The target was the SpoOB alpha-helical domain-containing protein from Desulfitibacter.

Target sequence: MKDDTYIEEAIRLLRLQKHDVVNYLQIVLGYIQLNKGTEAQKHIKNAMNELNLKGSLLRIVHPRLLISLMSQIDKAFRLGIPLAIECKSNLKGIDIEEDLLIDLLEKTWDELLVAQLKQPVEERHIQFKVDTDCSFRYSGTGFFNYISKEELNELNSFSFKIGYEVVCSDENLIIRNIIDRG

Starting minibinder: MSTEEEREEEEEERREQLAELLKLLRAFERKYEEFLDRLEDAVSSGGEIDVDWEEVDELHERIMEKAESLR

Structure prediction before any mutation:
């Protein structure tokens, strides 16, 4: 993705962010007007939890990687796929060709989305985690039924060029950081 | 002055521009969190809702203007 594309994507995501804020405010104020303060508090807490989940990605110190990850998350949201997101690292310690890592993560995400779309709507879900060791963990319904050994080998071969390896463990696909961070 | 040197300089400038945009995104996240905290406090206190959504909107508009300027 060229830098001009990252600027345009960031602008699009900012517009969507405003719509999300307005939507939450409208829901909360609606419950307040109905004298349902407890429901209003519940929705405020939900908004705060969602902000914390999505906002945790903002600790990533690599701007193009961050914009790409935010765009990936937006794709799943637009498809109505439930998400669980955790970001436990700012990724400061990675010494890596950023564009190559982005290509790897986007390819993996797109495969996961395709697998989710093949599942019944009520069974769709994605879990995504950036771990403290700068590894990336993916899980979702049916993912391992869809990704072939050849695709895994191709992903792993590409990953080694940039200091990562692909590991499958307990229904997770893990793009594991193998570089000694000293 | 080679074409390679010009391309590298353009890439670094874009990286710096994106880094500035990232700082703005973090500022908005903090402001939105403050907004939600105030809203929760108002609802919990049972008092009047004094929510200044315009402050959040104004910050978002400034971020959009910066992002547009980088286009």
């Amino acid at each position: 993705m060229k830098d001009d594309t990252y600027i345009e994507e960031a602008i699009r995501l900012l517009r969507l962010q405003k719509h999300d804020v307005v939507n939450y405010l409208q829901i909360v104020l609606g419950y307040i007007q109905l004298n349902k303060g407890t429901e209003a508090q519940k929705h405020i807490k939900n908004a705060m939890n969602e902000l914390n989940l999505k906002g945790s990605l903002l600790r990533i110190v690599h701007p193009r990687l961050l914009i790409s990850l935010m765009s990936q998350i937006d794709k799943a949201f637009r498809l109505g796929i439930p998400l669980a997101i955790e970001c436990k690292s700012n990724l400061k310690g990675i010494d890596i060709e950023e564009d190559l890592l982005i290509d790897l993560l986007e390819k993996t995400w797109d495969e996961l989305l395709v697998a989710q779309l093949k599942q019944p709507v009520e069974e769709r879900h994605i879990q995504f985690k950036v771990d403290t060791d700068c590894s990336f963990r993916y899980s979702g319904t049916g993912f391992f039924n869809y990704i072939s050994k050849e695709e895994l080998n191709e992903l792993n071969s590409f990953s080694f060029k940039i200091g990562y390896e692909v590991v499958c463990s307990d229904e997770n696909l893990i793009i594991r950081n193998i570089i000694d961070r000293g | 002055m080679s074409t390679e040197e010009e391309r590298e300089e353009e890439e670094e400038e874009r990286r710096e521009q994106l880094a500035e945009l990232l700082k703005l995104l973090r500022a908005f996240e903090r402001k939105y969190e403050e907004f939600l905290d105030r809203l929760e406090d108002a609802v919990s206190s049972g008092g009047e809702i004094d929510v200044d959504w315009e402050e959040v909107d104004e910050l978002h508009e400034r971020i959009m203007e910066k992002a547009e300027s980088l286009r």

All structures were modeled and every binding outcome was predicted from them, not measured.

Our model suggested that Glu40Asn, in the binder's first helix, enhanced recognition of the target. Glu40 had only rested against target Ile44. The shorter, neutral asparagine kept that contact and added a hydrogen bond to target Gln41, a plausible source of the gain. This candidate became the running best.

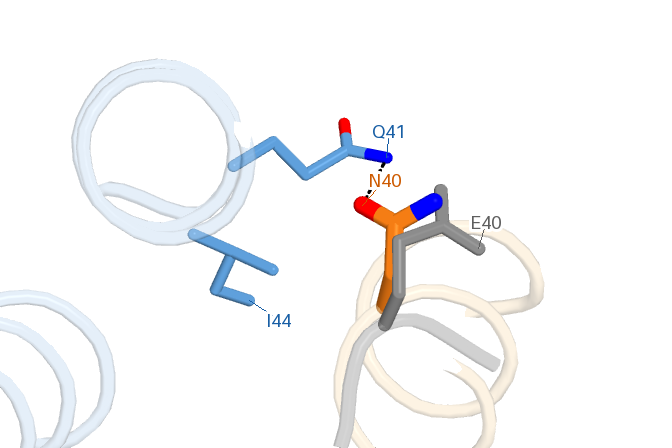
Glu40Asn beside target Gln41 and Ile44, with the old side chain in gray, the new one in orange and target residues in blue. The close-ups each come from a single predicted structure, whose polar contacts are dashed; a bond that most other predictions lack is treated as absent in the text.

With Met64Lys, in the second helix, the binder was expected to bind much less avidly. Methionine had packed against target Leu14 and Arg15, whereas the lysine candidate could not be placed reliably on the target. A positive charge probably fitted poorly between a leucine and an arginine. Met64 stayed.

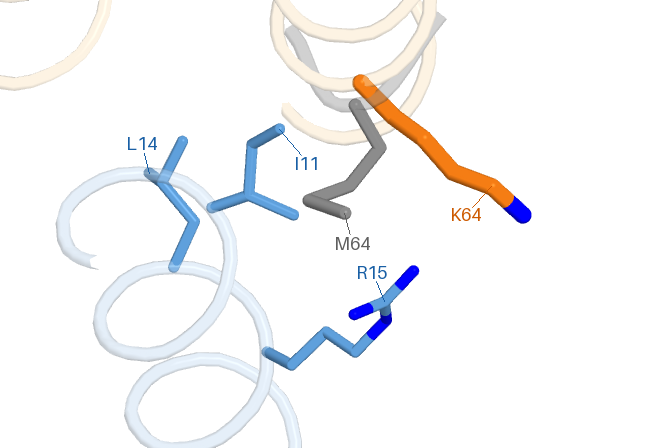
Met64Lys with target Ile11, Leu14 and Arg15.

In our computational screen, Leu36Glu was predicted to weaken binding sharply. Leu36, in the first helix, had sat on a hydrophobic patch formed by target Ile44, Ala47 and Met48. Glutamate yielded no trustworthy pose, perhaps because burying a carboxylate there cost it its water without offering a charged partner. The replacement was dropped.

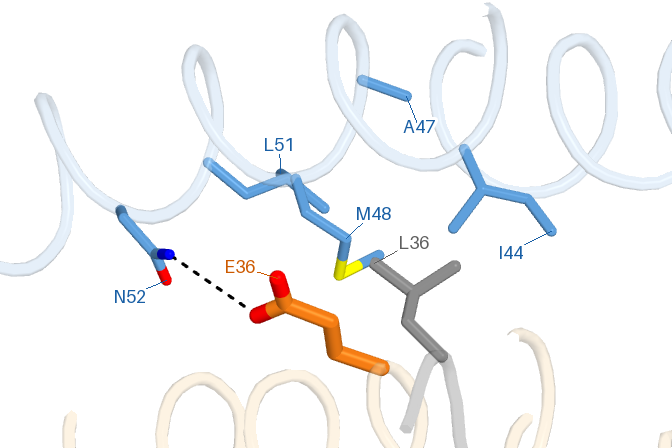
Leu36Glu with target Ile44, Ala47, Met48, Leu51 and Asn52.

Glu11Arg + Glu33Met, both in the binder's first helix, raised predicted binding over the running best. Position 11 only grazed target Asp3, before and after. Glu33 had touched target Leu51, and methionine reached Met48 as well, putting a flexible nonpolar chain against two nonpolar partners. That made Met33 the likelier contributor, though neither replacement was tested alone. Both were carried forward.

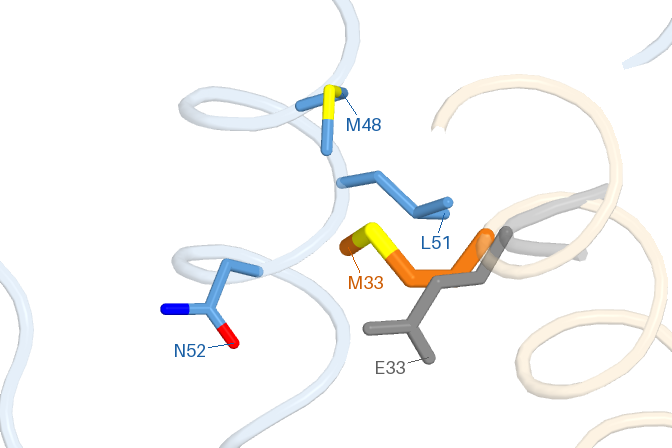
Glu33Met with target Met48, Leu51 and Asn52.

The model suggested that Leu36Ile hindered recognition of the target. Isoleucine kept target Met48 and picked up Leu51, but gave up Ile44 and Ala47. Amid other shifts, binder Met33 lost its contact with Met48 and binder Asn40 its hydrogen bond to Gln41. Hydrophobicity alone seemed insufficient here, since branching closer to the backbone apparently changed the fit. Leucine was retained.

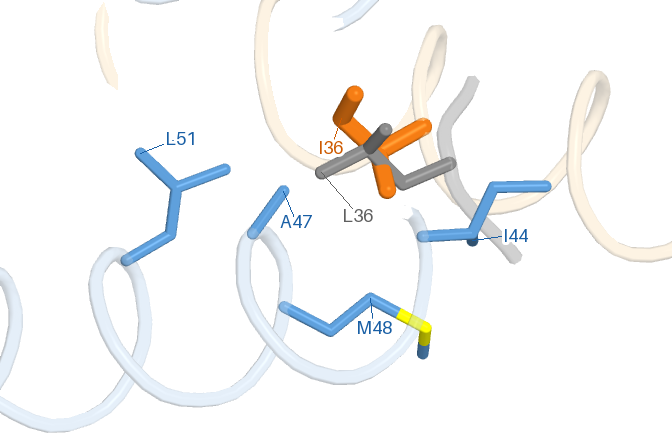
Leu36Ile with target Ile44, Ala47, Met48 and Leu51.

With Ala67Asp, the binder was predicted to hold the target less avidly. This second-helix position touched target Ile11 in both designs, and aspartate added a salt bridge to target Arg15. However, binder His60 lost its hydrogen bond to the backbone of target Leu14, and binder Leu36 left target Ile44. The new ion pair may not have repaid those losses or the cost of placing a charge against isoleucine. Ala67 stayed.

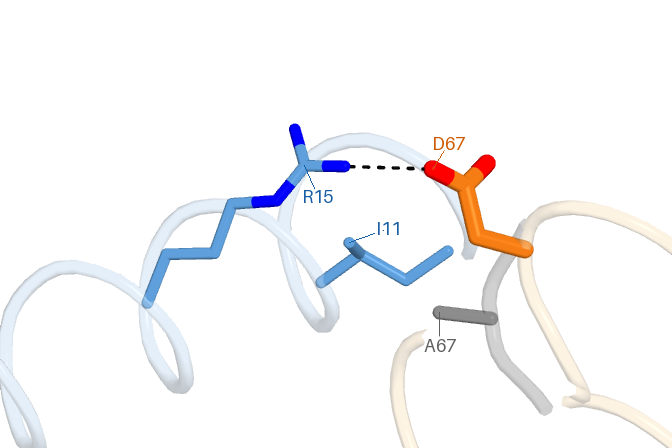
Ala67Asp with target Ile11 and Arg15, the old binder superimposed on the new pose.

In the screen, Met64Trp + Arg71Tyr was predicted to weaken binding. Methionine had by then touched only target Leu14, while tryptophan also covered Ile11 and Arg15. At the binder's C-terminus, tyrosine traded arginine's salt bridge with target Glu8 for a hydrogen bond, added packing on Ile7 and removed a positive charge near target Arg15. The lost salt bridge or the bulk of tryptophan could have outweighed the extra contacts, but the two were not separated. Neither replacement was kept.

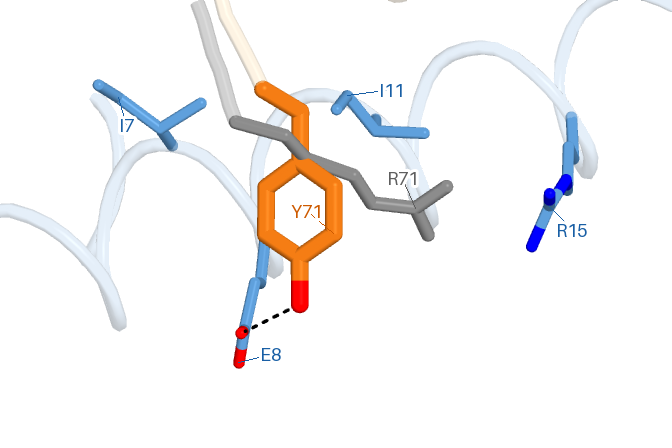
Arg71Tyr with target Ile7, Glu8, Ile11 and Arg15.

Arg11Lys on the binder left predicted binding about level with the running best. Both side chains were positive and only brushed target Asp3, so this peripheral position seemed to have little preference between them. Arg11 remained.

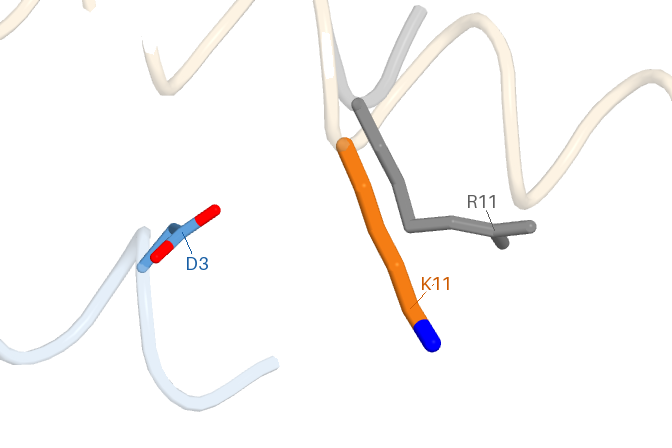
Arg11Lys with target Asp3.

Our model suggested that Trp53Val, in the binder's connecting loop, had little effect on recognition. Tryptophan had packed on target Val21 and Leu25, and valine packed on Leu25 and Leu29. A much smaller hydrophobic side chain thus still found nonpolar partners, implying that the large ring was dispensable. The running best kept Trp53.

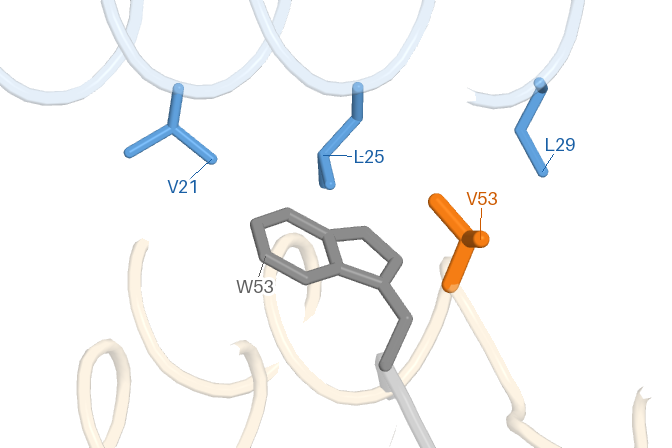
Trp53Val with target Val21, Leu25 and Leu29.

With Phe35Pro, the binder was expected to bind far less avidly. Phenylalanine had lain against target Leu25, while proline made no lasting contact, and binder Glu29 and Tyr32 both lost target Leu51. Proline lacks the backbone hydrogen that a helix relies on, so it probably distorted the first helix as well as removing an aromatic contact. It was discarded.

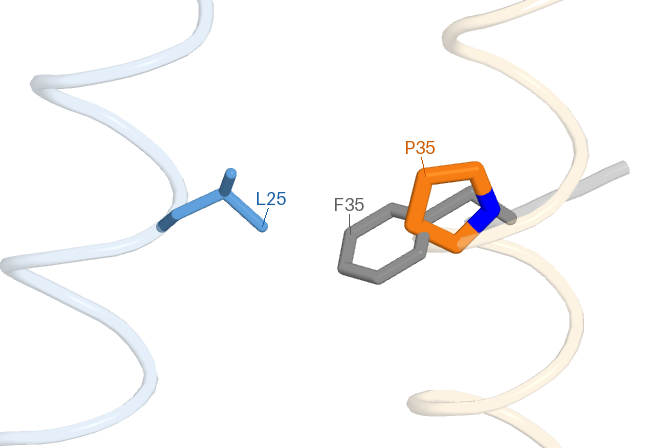
Phe35Pro with target Leu25.

In our screen, Leu21Ile + Ser44Gln, both in the first helix, was predicted to leave binding essentially unchanged. Leu21 had only skimmed target Ala10 and Leu14, and isoleucine made no persistent contact. Ser44 had hydrogen-bonded to target Gln41, which the longer glutamine merely grazed. Neither original contact appeared critical, although opposing effects could have canceled. The pair was not adopted.

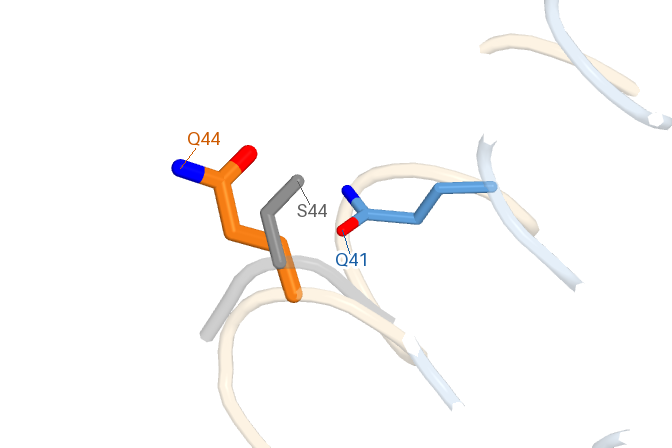
Ser44Gln with target Gln41.

Arg14Tyr + Arg71Tyr on the binder lowered predicted binding relative to the running best. Arg14, in the first helix, had formed a salt bridge with target Asp4. Tyrosine instead hydrogen-bonded to the backbone of target Asp3 and extended its packing to Ile7. Tyr71 again replaced the salt bridge to target Glu8 with a hydrogen bond. This acidic end of the target seemed to prefer positive partners, but neither arginine's share was isolated. Both stayed.

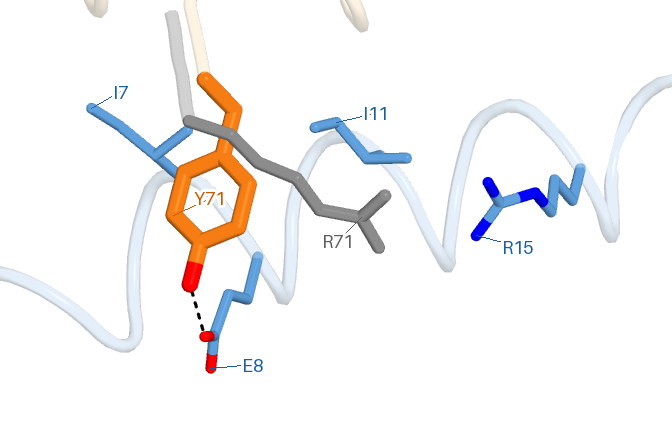
Arg71Tyr with target Ile7, Glu8, Ile11 and Arg15.

The model suggested that Asp57Glu, in the second helix, scarcely affected recognition. Aspartate had formed a salt bridge with target Lys18, whereas the longer glutamate held no stable contact. That particular ion pair therefore seemed to contribute little. Asp57 was left in place.

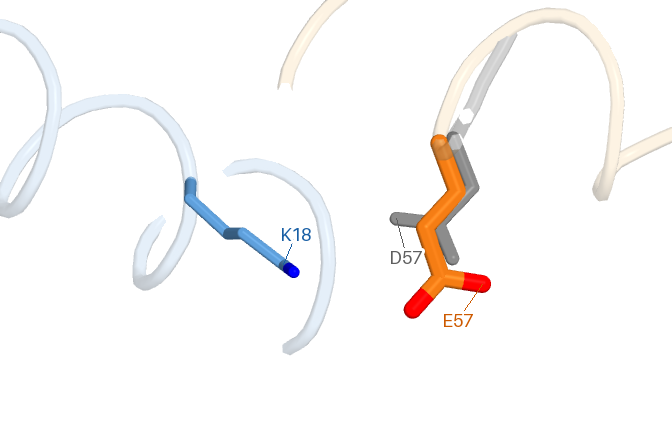
Asp57Glu with target Lys18.

With Leu39Ser, the binder was predicted to bind much less avidly. Leucine, in the first helix, had spanned target Val28 and Ile44, and serine hardly reached Ile44. Binder Leu36 also lost target Ile44, and binder Val43 lost target Ile32. The small polar side chain probably left a gap that loosened the surrounding hydrophobic cluster. Leu39 was retained.

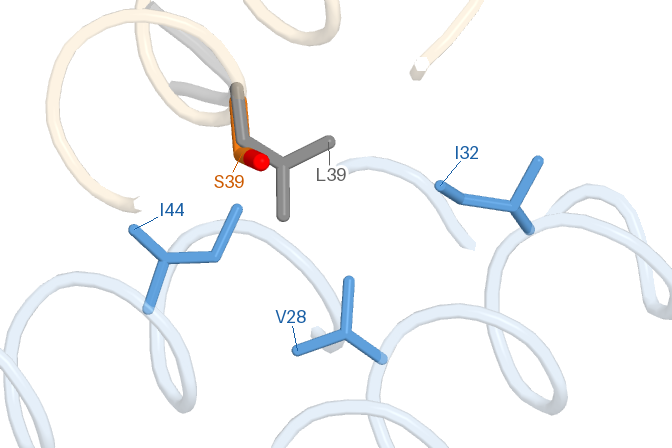
Leu39Ser with target Val28, Ile32 and Ile44.

In our computational screen, Leu70Ile, at the end of the second helix, was predicted to strengthen binding. Leucine had packed on target Ile7, yet isoleucine made no consistent target contact. Binder Gln17 and Leu21 now met Ile7 and binder Arg14 gained packing on target Asp4, while binder Trp53 left target Val21 and Leu25. The benefit may have been indirect, but similar gains had appeared in candidates that did not improve, so the contacts did not settle its cause. The replacement was carried forward.

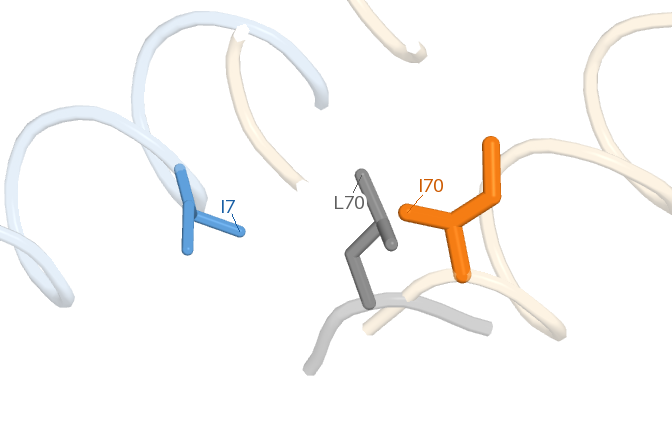
Leu70Ile with target Ile7.

The best design overall combined Glu11Arg + Glu33Met + Glu40Asn + Leu70Ile. It had a confidently modeled interface and was predicted to bind far better than the starting design.

Final minibinder: MSTEEEREEEREERREQLAELLKLLRAFERKYMEFLDRLNDAVSSGGEIDVDWEEVDELHERIMEKAESIR

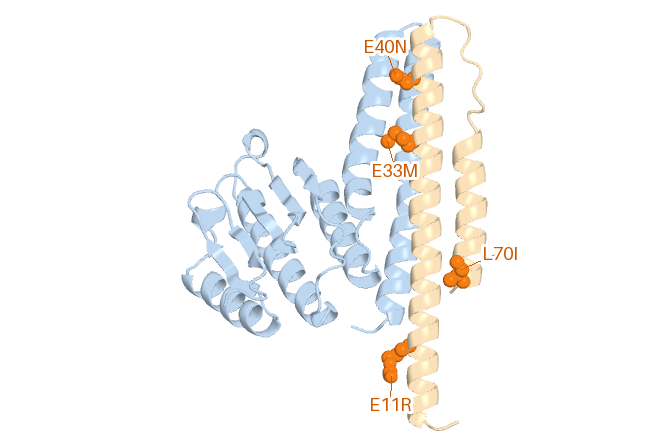
The whole final complex, with the target in pale blue, the binder in pale orange and side chains that differ from the start as orange spheres.

Taken together, the predictions favored a binder that laid well-fitted nonpolar side chains along the target's helices. Binder Phe35, Leu36 and Leu39 appeared to carry much of the interface, covering target Leu25, Val28, Ile44, Ala47 and Met48, with leucine preferred even to isoleucine at 36. In the second helix, the model preferred methionine to lysine at 64, against target Leu14 and Arg15, and alanine to aspartate at 67. Binder Leu18, Leu22, Leu25, Arg26, Phe28 and Tyr32 also lined the interface, but went untested.

Around that core, the predictions favored a neutral hydrogen-bonding residue at binder position 40, facing target Gln41, and isoleucine over leucine at 70. On evidence from paired replacements only, they also favored methionine at 33 and arginines at 14 and 71, opposite target Asp4 and Glu8. Binder positions 11, 21, 44, 53 and 57 showed some tolerance. The predictions argued against placing charges on nonpolar target surfaces, shrinking a core leucine to serine, putting proline within the first helix, and assuming that an extra salt bridge or more packing would by itself improve a design.